An aspartate on a loop of thiamine diphosphokinase from Chloroflexota marks the site considered here. It forms a salt bridge with a lysine in CDR1 of a nanobody binder, while the binder's CDR3 pairs backbone to backbone with a nearby target strand.

Target sequence: MDCLIFANGELYDGEAVQTAIRRHQAAPTESRLVICADGGLRHALEVQVTPDLIIGDMDSVDFSNLETEKRAGAEIRVYPSAKEETDLELCLLAAAEHNCQQITILGAVGGRLDQTLSNIYLLALPVLKGREVRLVSGRETSWLAFPGESLIKGAPGDTISLIPLASSVVGILTEGLHYPLRGETLHVGPARGVSNVLDVSEARLWFGSGLLLIVHTLGRA

Starting nanobody: EVQLVESGGGVVQPGRSLRLSCAASGFTLSKHTLHWVRQAPGKGLEWIGYIGYGASTEYNPSLKSLVTISRDDSTNTLYLQMNSLRAEDTAIYYCAKANIFYPGEVRLEYLGYWGKGTLVTVSS

This is the structural model for those sequences.
């Protein structure tokens, strides 16, 4: 199952977003799922994607659009007293329950900073373990790497930022990045991993402990 | 277009079992919450249970020991298995698709799509 989630933040359209939508829509109808977190419905409508589920407390959803999608067969799941970040969390739980192995989140970056940060931390939800979960905005794709090896696929000249998320990233070694890391520690605070560059179409990295946020920007940032 | 068509009703003797079917079209049944509801002669609607998109089920506590809801995703078909039928189980049986779902609380007014029903008569 391939899942596309529209969160209630800002949707910055761009090449990464369009590619993610096209890849999702290439899957068979029975093998794909579209979920909107509350007012994220507006983003799905803007890019002409029909939701299967709309989840949240419905406090930021246009009533007319909600009625239209209900008539088209969408299910509205109403949760009492959810906090802002719980709508996206509920969508991620629903995607996991539906056995989605690939999850793309649109509209989760921008607007309120506290919501953006919270959405990034949701990538660490335990239920998402072993799944491909990505935040996509404009030309950017973001995901968490865990200890061990990770591959970064793109084009020479693409910007790659490596950001320790909750703790230092220990023993980071990279191949194929313009500013290589050679087994050192990336500390929380310093911007040492920010604005690196792909030299090749496929870079590799490895680290021993920590959580690493990887941000891939198509082309030069 | 969402459509729901019940079948398998008829006359059955007390103590027997019966399985009702609901053929769904216009949506993928396994992605949504589906309900069974019945109406006995001269009575209001009685909720039987639902199956959620994760295959989780919930039942009316008064019917829980008598019924089982299942689905077949390959045929897009919902089922209601009823056991040890009694005269008071005589009713029109409906399948319904939720437009709005409140986890932990079933509200029949939020079932936006209904089949036409199938009559079950339990009679000796």
């Amino acid at each position: 199952m391939d899942c596309l989630i529209f969160a209630n933040g800002e949707l910055y359209d761009g090449e990464a977003v369009q590619t993610a939508i096209r890849r999702h829509q290439a899957a068979p109808t029975e093998s794909r799922l579209v979920i909107c977190a509350d007012g994220g419905l507006r983003h799905a409508l803007e890019v002409q994607v029909t939701p299967d589920l709309i989840i949240g407390d419905m406090d930021s959803v246009d009533f007319s659009n909600l009625e239209t999608e209900k008539r088209a067969g969408a299910e509205i799941r109403v949760y009492p007293s959810a906090k802002e970040e719980t709508d996206l969390e509920l969508c991620l739980l629903a995607a996991a329950e539906h056995n989605c192995q690939q999850i793309t989140i649109l509209g989760a970056v921008g607007g309120r900073l506290d919501q953006t940060l919270s959405n990034i931390y949701l990538l660490a939800l335990p239920v998402l373990k072993g799944r491909e979960v990505r935040l996509v905005s404009g030309r950017e794709t973001s995901w968490l790497a865990f200890p061990g090896e990770s591959l970064i696929k793109g084009a020479p000249g693409d910007t790659i930022s490596l950001i320790p998320l909750a703790s230092s990233v220990v023993g980071i070694l990279t191949e194929g990045l313009h500013y290589p890391l050679r087994g050192e520690t990336l500390h929380v605070g310093p911007a040492r991993g920010v604005s690196n560059v792909l030299d090749v179409s496929e870079a590799r990295l490895w680290f021993g402990s920590g959580l690493l946020l990887i941000v891939h920007t198509l082309g030069r940032a | 277009e969402v459509q729901l068509v019940e079948s398998g009703g008829g006359v059955v003797q007390p103590g027997r079992s019966l399985r009702l079917s609901c053929a769904a079209s216009g949506f993928t049944l396994s992605k949504h919450t589906l309900h069974w509801v019945r109406q006995a002669p001269g009575k209001g609607l009685e909720w039987i249970g639902y199956i959620g998109y994760g295959a989780s089920t919930e039942y009316n506590p008064s019917l829980k020991s008598l019924v089982t809801i299942s689905r077949d995703d390959s045929t897009n078909t919902l089922y209601l298995q009823m056991n040890s039928l009694r005269a008071e189980d005589t009713a029109i049986y409906y399948c319904a698709k939720a437009n709005i779902f409140y986890p932990g609380e079933v509200r029949l007014e939020y079932l936006g799509y209904w089949g036409k029903g199938t009559l079950v008569t339990v009679s000796s």

All structures and binding effects here are computed, not measured. Numbering runs sequentially along each chain, with no antibody scheme. Each trial makes one or more swaps in the parent, the best binder so far.

## Trial 1: K97L/N99E

Binder Lys97 hydrogen-bonds to the backbone of target Gly73, while binder Asn99 rests against target Lys70 and pairs backbones with Ile76. K97L/N99E is predicted to render the binder less potent at binding the target, so the parent stays. The variant cannot be placed reliably, leaving no contacts to explain the loss.

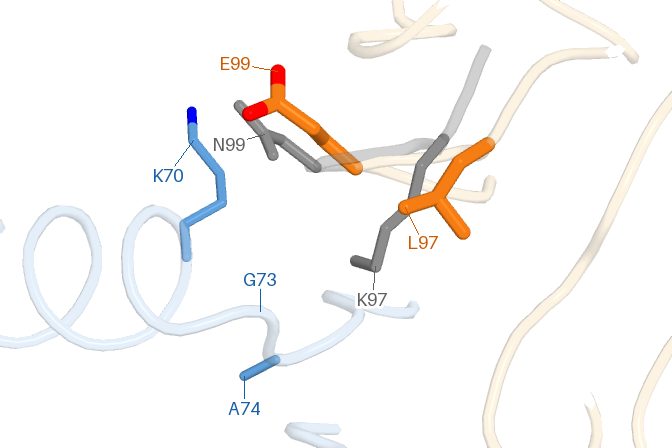
K97L/N99E near target Lys70, Gly73 and Ala74, with old side chains gray, new ones orange and target residues blue. Each close-up shows one of several predicted models, with close polar atoms joined by dashes; a bond that most other predictions lack is treated as absent in the text.

## Trial 2: H32F/N99S

Binder His32 touches target Asp52, and binder Asn99 contacts target Lys70 and Ile76. Due to H32F/N99S, the modelled interaction is greatly reinforced, and this variant becomes the parent.

The new phenylalanine reaches target Leu53 and Glu75 as well as Asp52. The serine keeps the backbone bond without the Lys70 contact, and binder Tyr113 settles against target Gly73. The larger, nonpolar ring plausibly fills its space better, though either swap may contribute.

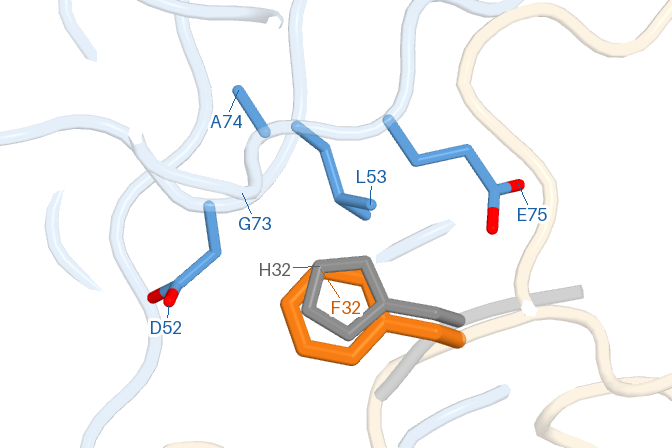
H32F beside target Asp52, Leu53 and Glu75.

## Trial 3: P103R

Binder Pro103 lies against target Tyr79. Predicted binding after P103R is much weaker, and proline stays. The arginine only grazes target Val78 and Tyr79, suggesting that a long, charged chain cannot replace a compact ring that both stiffens the loop and fits against an aromatic neighbor.

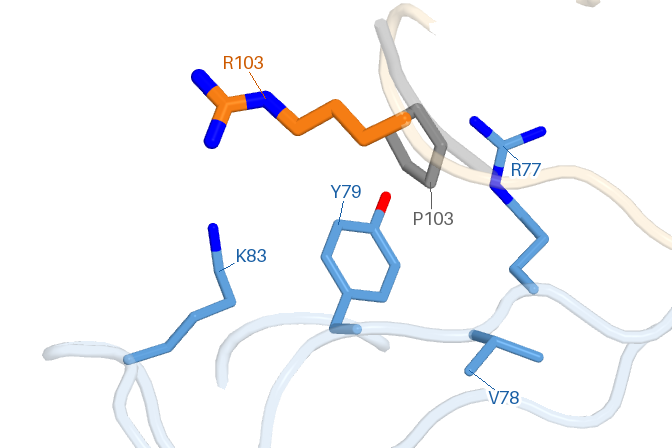
P103R near target Val78 and Tyr79.

## Trial 4: S99G/F101M

Binder Ser99 and Phe101 both pair backbones with target Ile76; the phenylalanine also bonds to target Val78 and leans on Arg77. With S99G/F101M present, the binder's hold is expected to loosen, so neither swap is kept. The backbone bonds survive, but the Arg77 packing disappears. Losing the flat ring, adding glycine's flexibility, or both could be responsible.

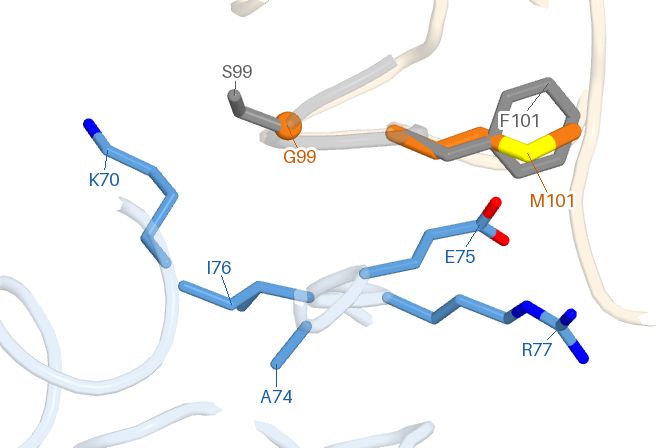
S99G/F101M with target Lys70, Ile76 and Arg77.

## Trial 5: F101Y

This swap adds a hydroxyl to binder Phe101, the ring against target Arg77. Under F101Y, computed affinity goes down, and the parent stands. Tyrosine retains that packing and both backbone bonds, so the contacts do not explain the drop. Perhaps the hydroxyl sheds water without finding a partner.

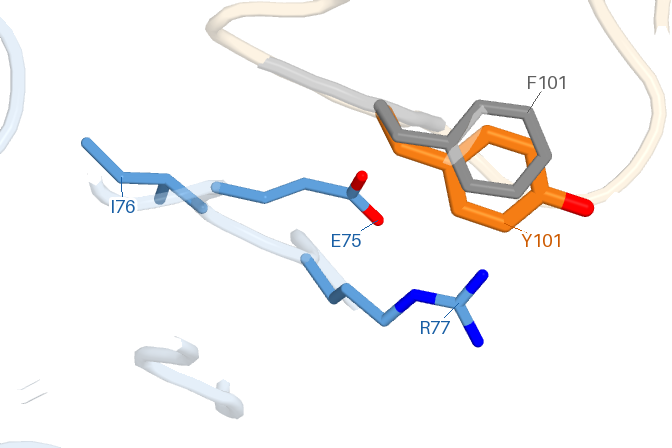
F101Y alongside target Glu75, Ile76 and Arg77.

## Trial 6: Y102I

Binder Tyr102, in CDR3, sits against target Val78. For the Y102I variant, we'd expect stronger binding than the parent's, and it is carried forward. Isoleucine touches the same valine, while binder Ile100 loses contact with target Ile76. A branched aliphatic chain may fit valine more snugly, but no new contact accounts for the gain.

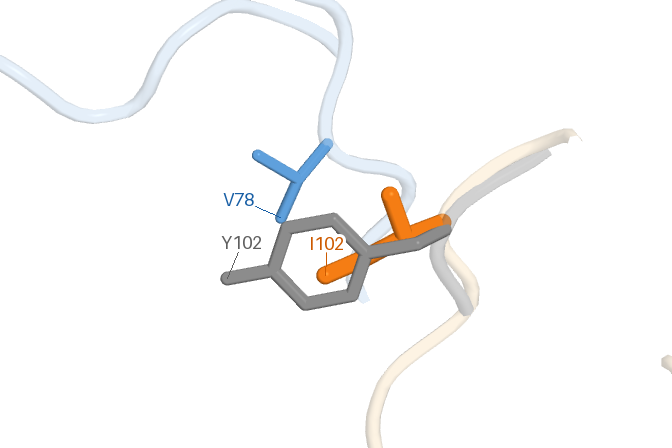
Y102I next to target Val78.

## Trial 7: F32H/G54S

Binder Phe32 spans target Asp52, Leu53 and Glu75, while binder Gly54, in CDR2, just brushes target Glu97. F32H/G54S renders the binder far less potent in the prediction and is set aside.

Histidine reaches only Asp52, and binder Tyr113 stops packing against target Gly73, although binder Lys31 gains packing with Asp52. The serine still hardly meets Glu97. This mirrors trial 2 and points to the phenylalanine without isolating it.

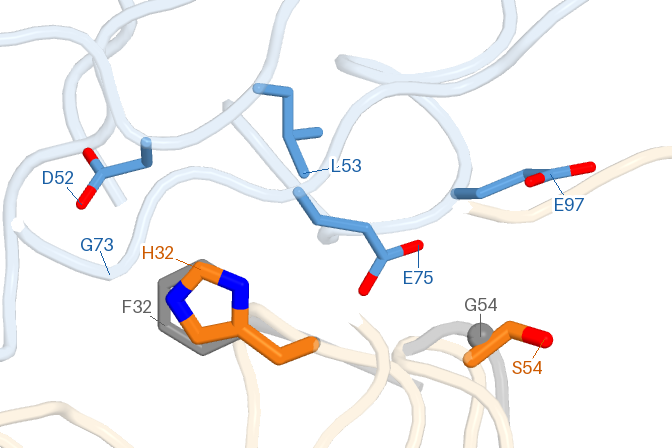
F32H/G54S with target Asp52, Leu53, Glu75 and Glu97.

## Trial 8: K31N/F101W

Binder Lys31 makes the salt bridge to target Asp52, bonds to the backbones of target Thr29 and Arg32, and contacts Leu33 and His98. Binder Phe101 rests on target Arg77. Due to K31N/F101W, the predicted interaction is severely undermined, and the parent remains.

Asparagine still touches Leu33 and His98 but loses the bridge and the bonds to Thr29 and Arg32. Binder Phe32 also slips off target Leu53. Tryptophan keeps the old ring's contacts and adds target Tyr79, so losing lysine's reach and charge seems the likelier main cause.

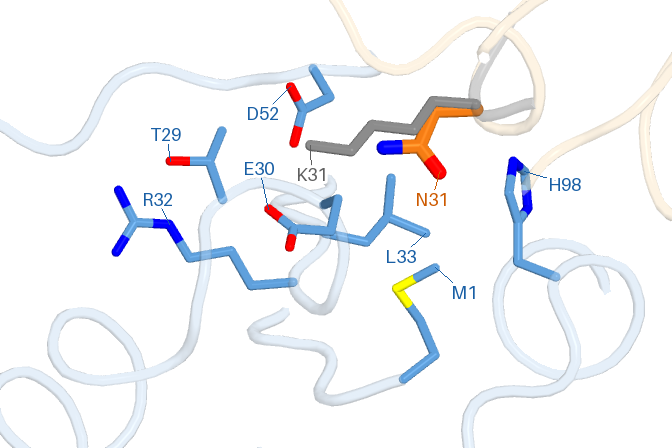
K31N among target Thr29, Arg32, Leu33, Asp52 and His98.

## Trial 9: T33S

Binder Thr33, in CDR1, hydrogen-bonds to target Glu75 through both backbone and side chain. Computed binding after T33S is much weaker, so threonine stays. Serine keeps only the backbone bond. Binder Tyr53 also loses target Leu53 and Ala94 while gaining a bond to Glu97. Threonine's methyl group probably holds its hydroxyl toward the Glu75 carboxylate, whereas serine rotates more freely.

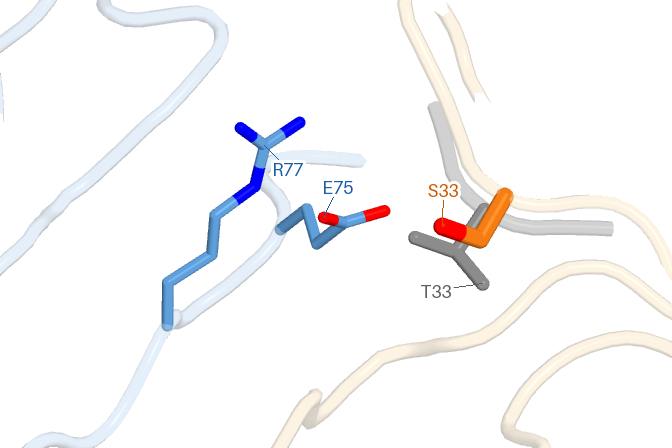
T33S beside target Glu75 and Arg77.

## Trial 10: Y53A/Y113E

Binder Tyr53, in CDR2, contacts target Leu53, Arg77, Ala94, Glu97 and His98. Binder Tyr113, in CDR3, bonds to the backbones of target Lys70 and Arg71 and touches Gly73. Provided Y53A/Y113E is present, the binder's hold is predicted to tighten, and both swaps join the parent.

Alanine retains only Glu97 and His98, and the new glutamate has no stable partner. However, the backbones of binder Ser30 and Gly54 now bond to target His98 and Glu97 respectively, while binder Lys31 gives up its His98 bond. Removing bulk may let CDR2 approach the target helix, though the swaps are not tested separately.

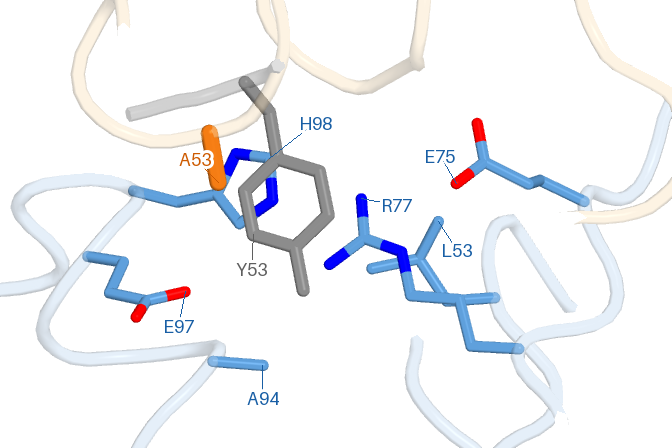
Y53A with target Leu53, Arg77, Ala94, Glu97 and His98.

## Trial 11: G54A/A98D

Binder Gly54 pairs backbones with target Glu97, and binder Ala98 lies at the fringe of target Glu75. Under G54A/A98D, modelled affinity falls, and the parent is unchanged. Both contacts persist and binder Ile100 regains target Ile76, so the contacts offer no explanation. Aspartate might be repelled by Glu75, or alanine might strain a turn suited to glycine.

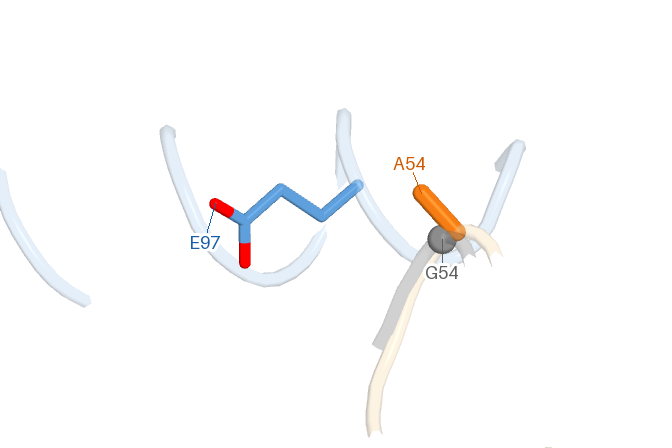
G54A next to target Glu97.

## Trial 12: S99E/P103M

In this parent, binder Ser99 touches target Lys70 besides bonding to Ile76, and binder Pro103 meets target Tyr79. For S99E/P103M, we'd expect weaker binding than the parent's, so it is dropped. Glutamate keeps serine's contacts but forms no salt bridge with Lys70, while methionine merely skims target Val78 and Tyr79. As in trial 3, losing proline is a plausible cost.

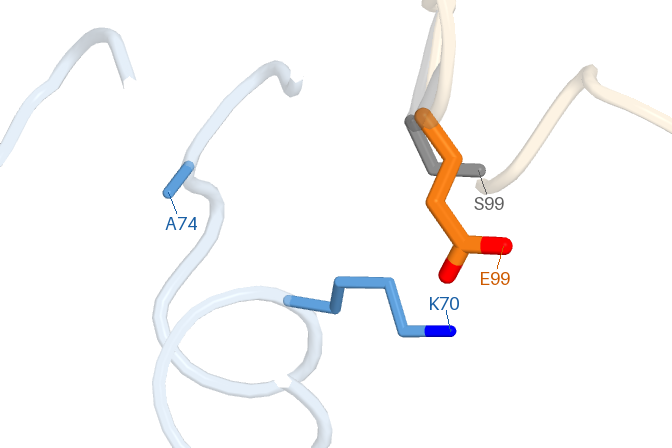
S99E near target Lys70 and Ala74.

## Trial 13: F32K/P103V

Binder Phe32 covers target Asp52, Leu53 and Glu75, and binder Pro103 adjoins target Tyr79. F32K/P103V is predicted to make the binder less potent, and the parent stays.

Lysine trades the ring's packing for a bond to the backbone of target Gly73, bridging to neither acid. Valine keeps Tyr79 and adds a backbone bond to target Val78. The missing phenylalanine therefore looks the more likely cause.

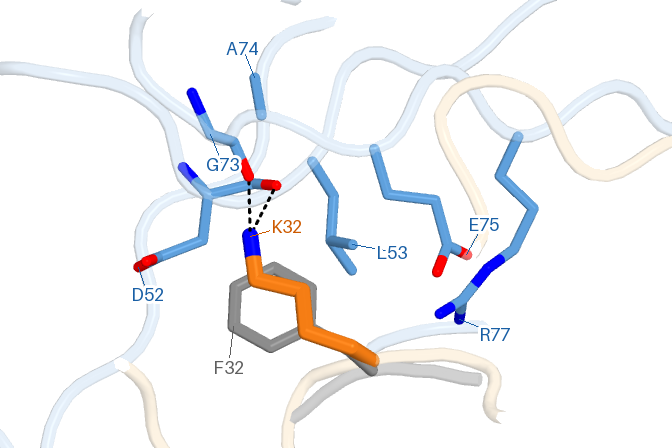
F32K among target Asp52, Leu53, Gly73 and Glu75.

## Trial 14: T28D

Binder Thr28, in CDR1, rests against target Glu30. Due to T28D, the computed interaction is undermined, and threonine is retained. Aspartate makes the same contact, but it places a negative charge beside another, so repulsion is a reasonable inference.

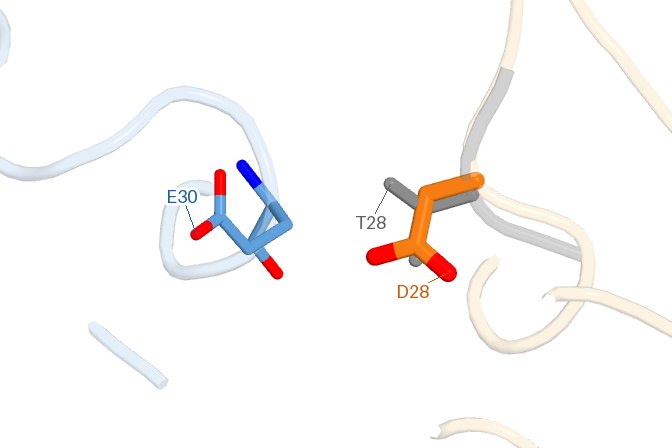
T28D beside target Glu30.

## Trial 15: F32D/P103L

These swaps again replace binder Phe32, on target Asp52, Leu53 and Glu75, and binder Pro103, on target Tyr79. Predicted binding after F32D/P103L is far weaker, and neither is kept. No dependable bound structure emerges. An aspartate near two target acids could be repelled, but leucine's share of the loss is unknown.

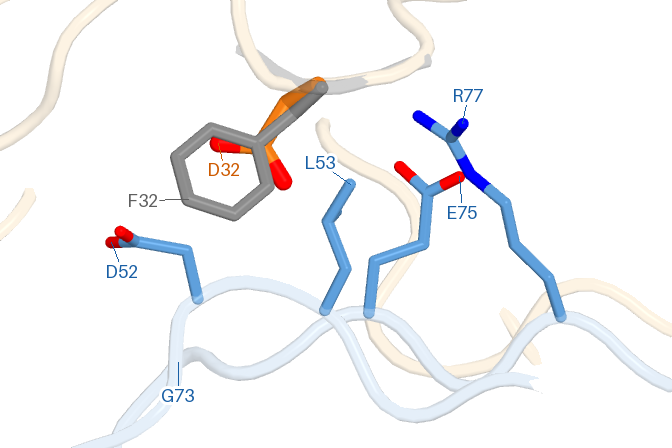
F32D, laid onto the parent's pose, near target Asp52, Leu53 and Glu75.

## Trial 16: S99A

Binder Ser99 contacts target Lys70 and pairs backbones with Ile76. With S99A present, the binder's hold is expected to stay about the same, and the parent keeps its serine. Alanine reproduces both contacts, suggesting that the hydroxyl adds little here.

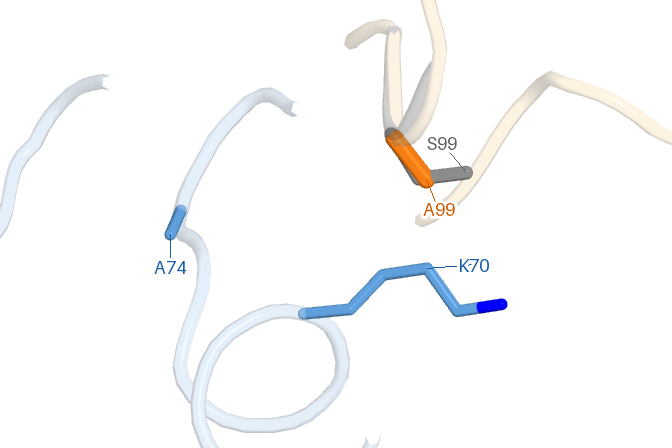
S99A near target Lys70 and Ala74.

## Trial 17: S99F/I102T

Binder Ser99 sits by target Lys70 and Ile76, and binder Ile102 against target Val78. Under S99F/I102T, predicted affinity drops sharply, and the parent stands. The variant's placement is too uncertain to read contacts from. Phenylalanine may crowd the paired backbones, and polar threonine may suit valine poorly.

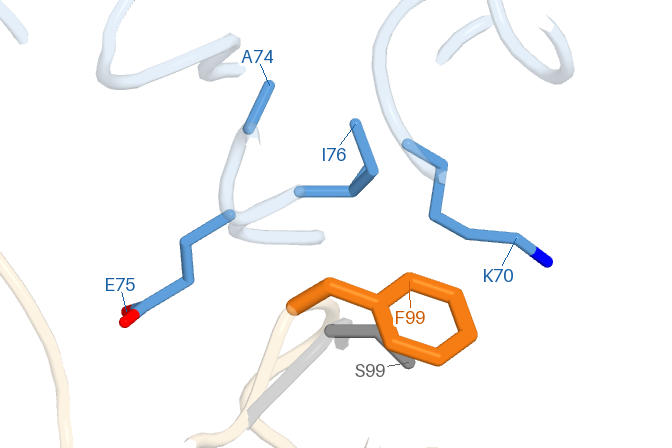
S99F, laid onto the parent's pose, near target Lys70, Ala74 and Ile76.

## The best design and what this target wants

The best design overall comes from trial 10. It carries H32F/Y53A/N99S/Y102I/Y113E and is predicted to bind far better than the start, with a confidently modelled interface.

Its sequence: EVQLVESGGGVVQPGRSLRLSCAASGFTLSKFTLHWVRQAPGKGLEWIGYIGAGASTEYNPSLKSLVTISRDDSTNTLYLQMNSLRAEDTAIYYCAKASIFIPGEVRLEYLGEWGKGTLVTVSS

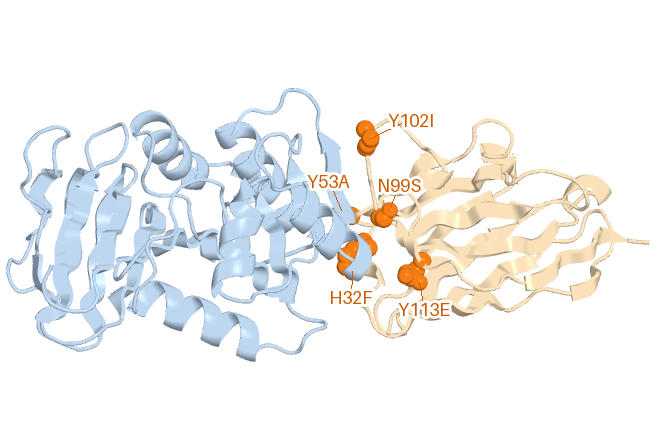
The whole complex, with the target pale blue, the binder pale orange and side chains that differ from the start as orange spheres.

In the binder's CDR1, the predictions favor a long, positive Lys31 for target Asp52 and the neighboring loop backbone, an aromatic Phe32 across target Asp52, Leu53 and Glu75, and Thr33 to present a hydroxyl to Glu75. Of these three, only the threonine is tested alone.

In CDR3, they favor backbone pairing with target Ile76 and Val78. The binder supports it with a small serine or alanine at 99, Phe101 against target Arg77, aliphatic Ile102 against target Val78, and compact Pro103 against target Tyr79. In CDR2, the small pair Ala53 and Gly54 appears to suit the target helix at Glu97 and His98.

The predictions disfavor aspartate at binder position 28, serine at 33, tyrosine at 101 and arginine at 103. Paired swaps also caution, less firmly, against shortening the lysine at 31, putting a charge at 32 or adding bulk at 99.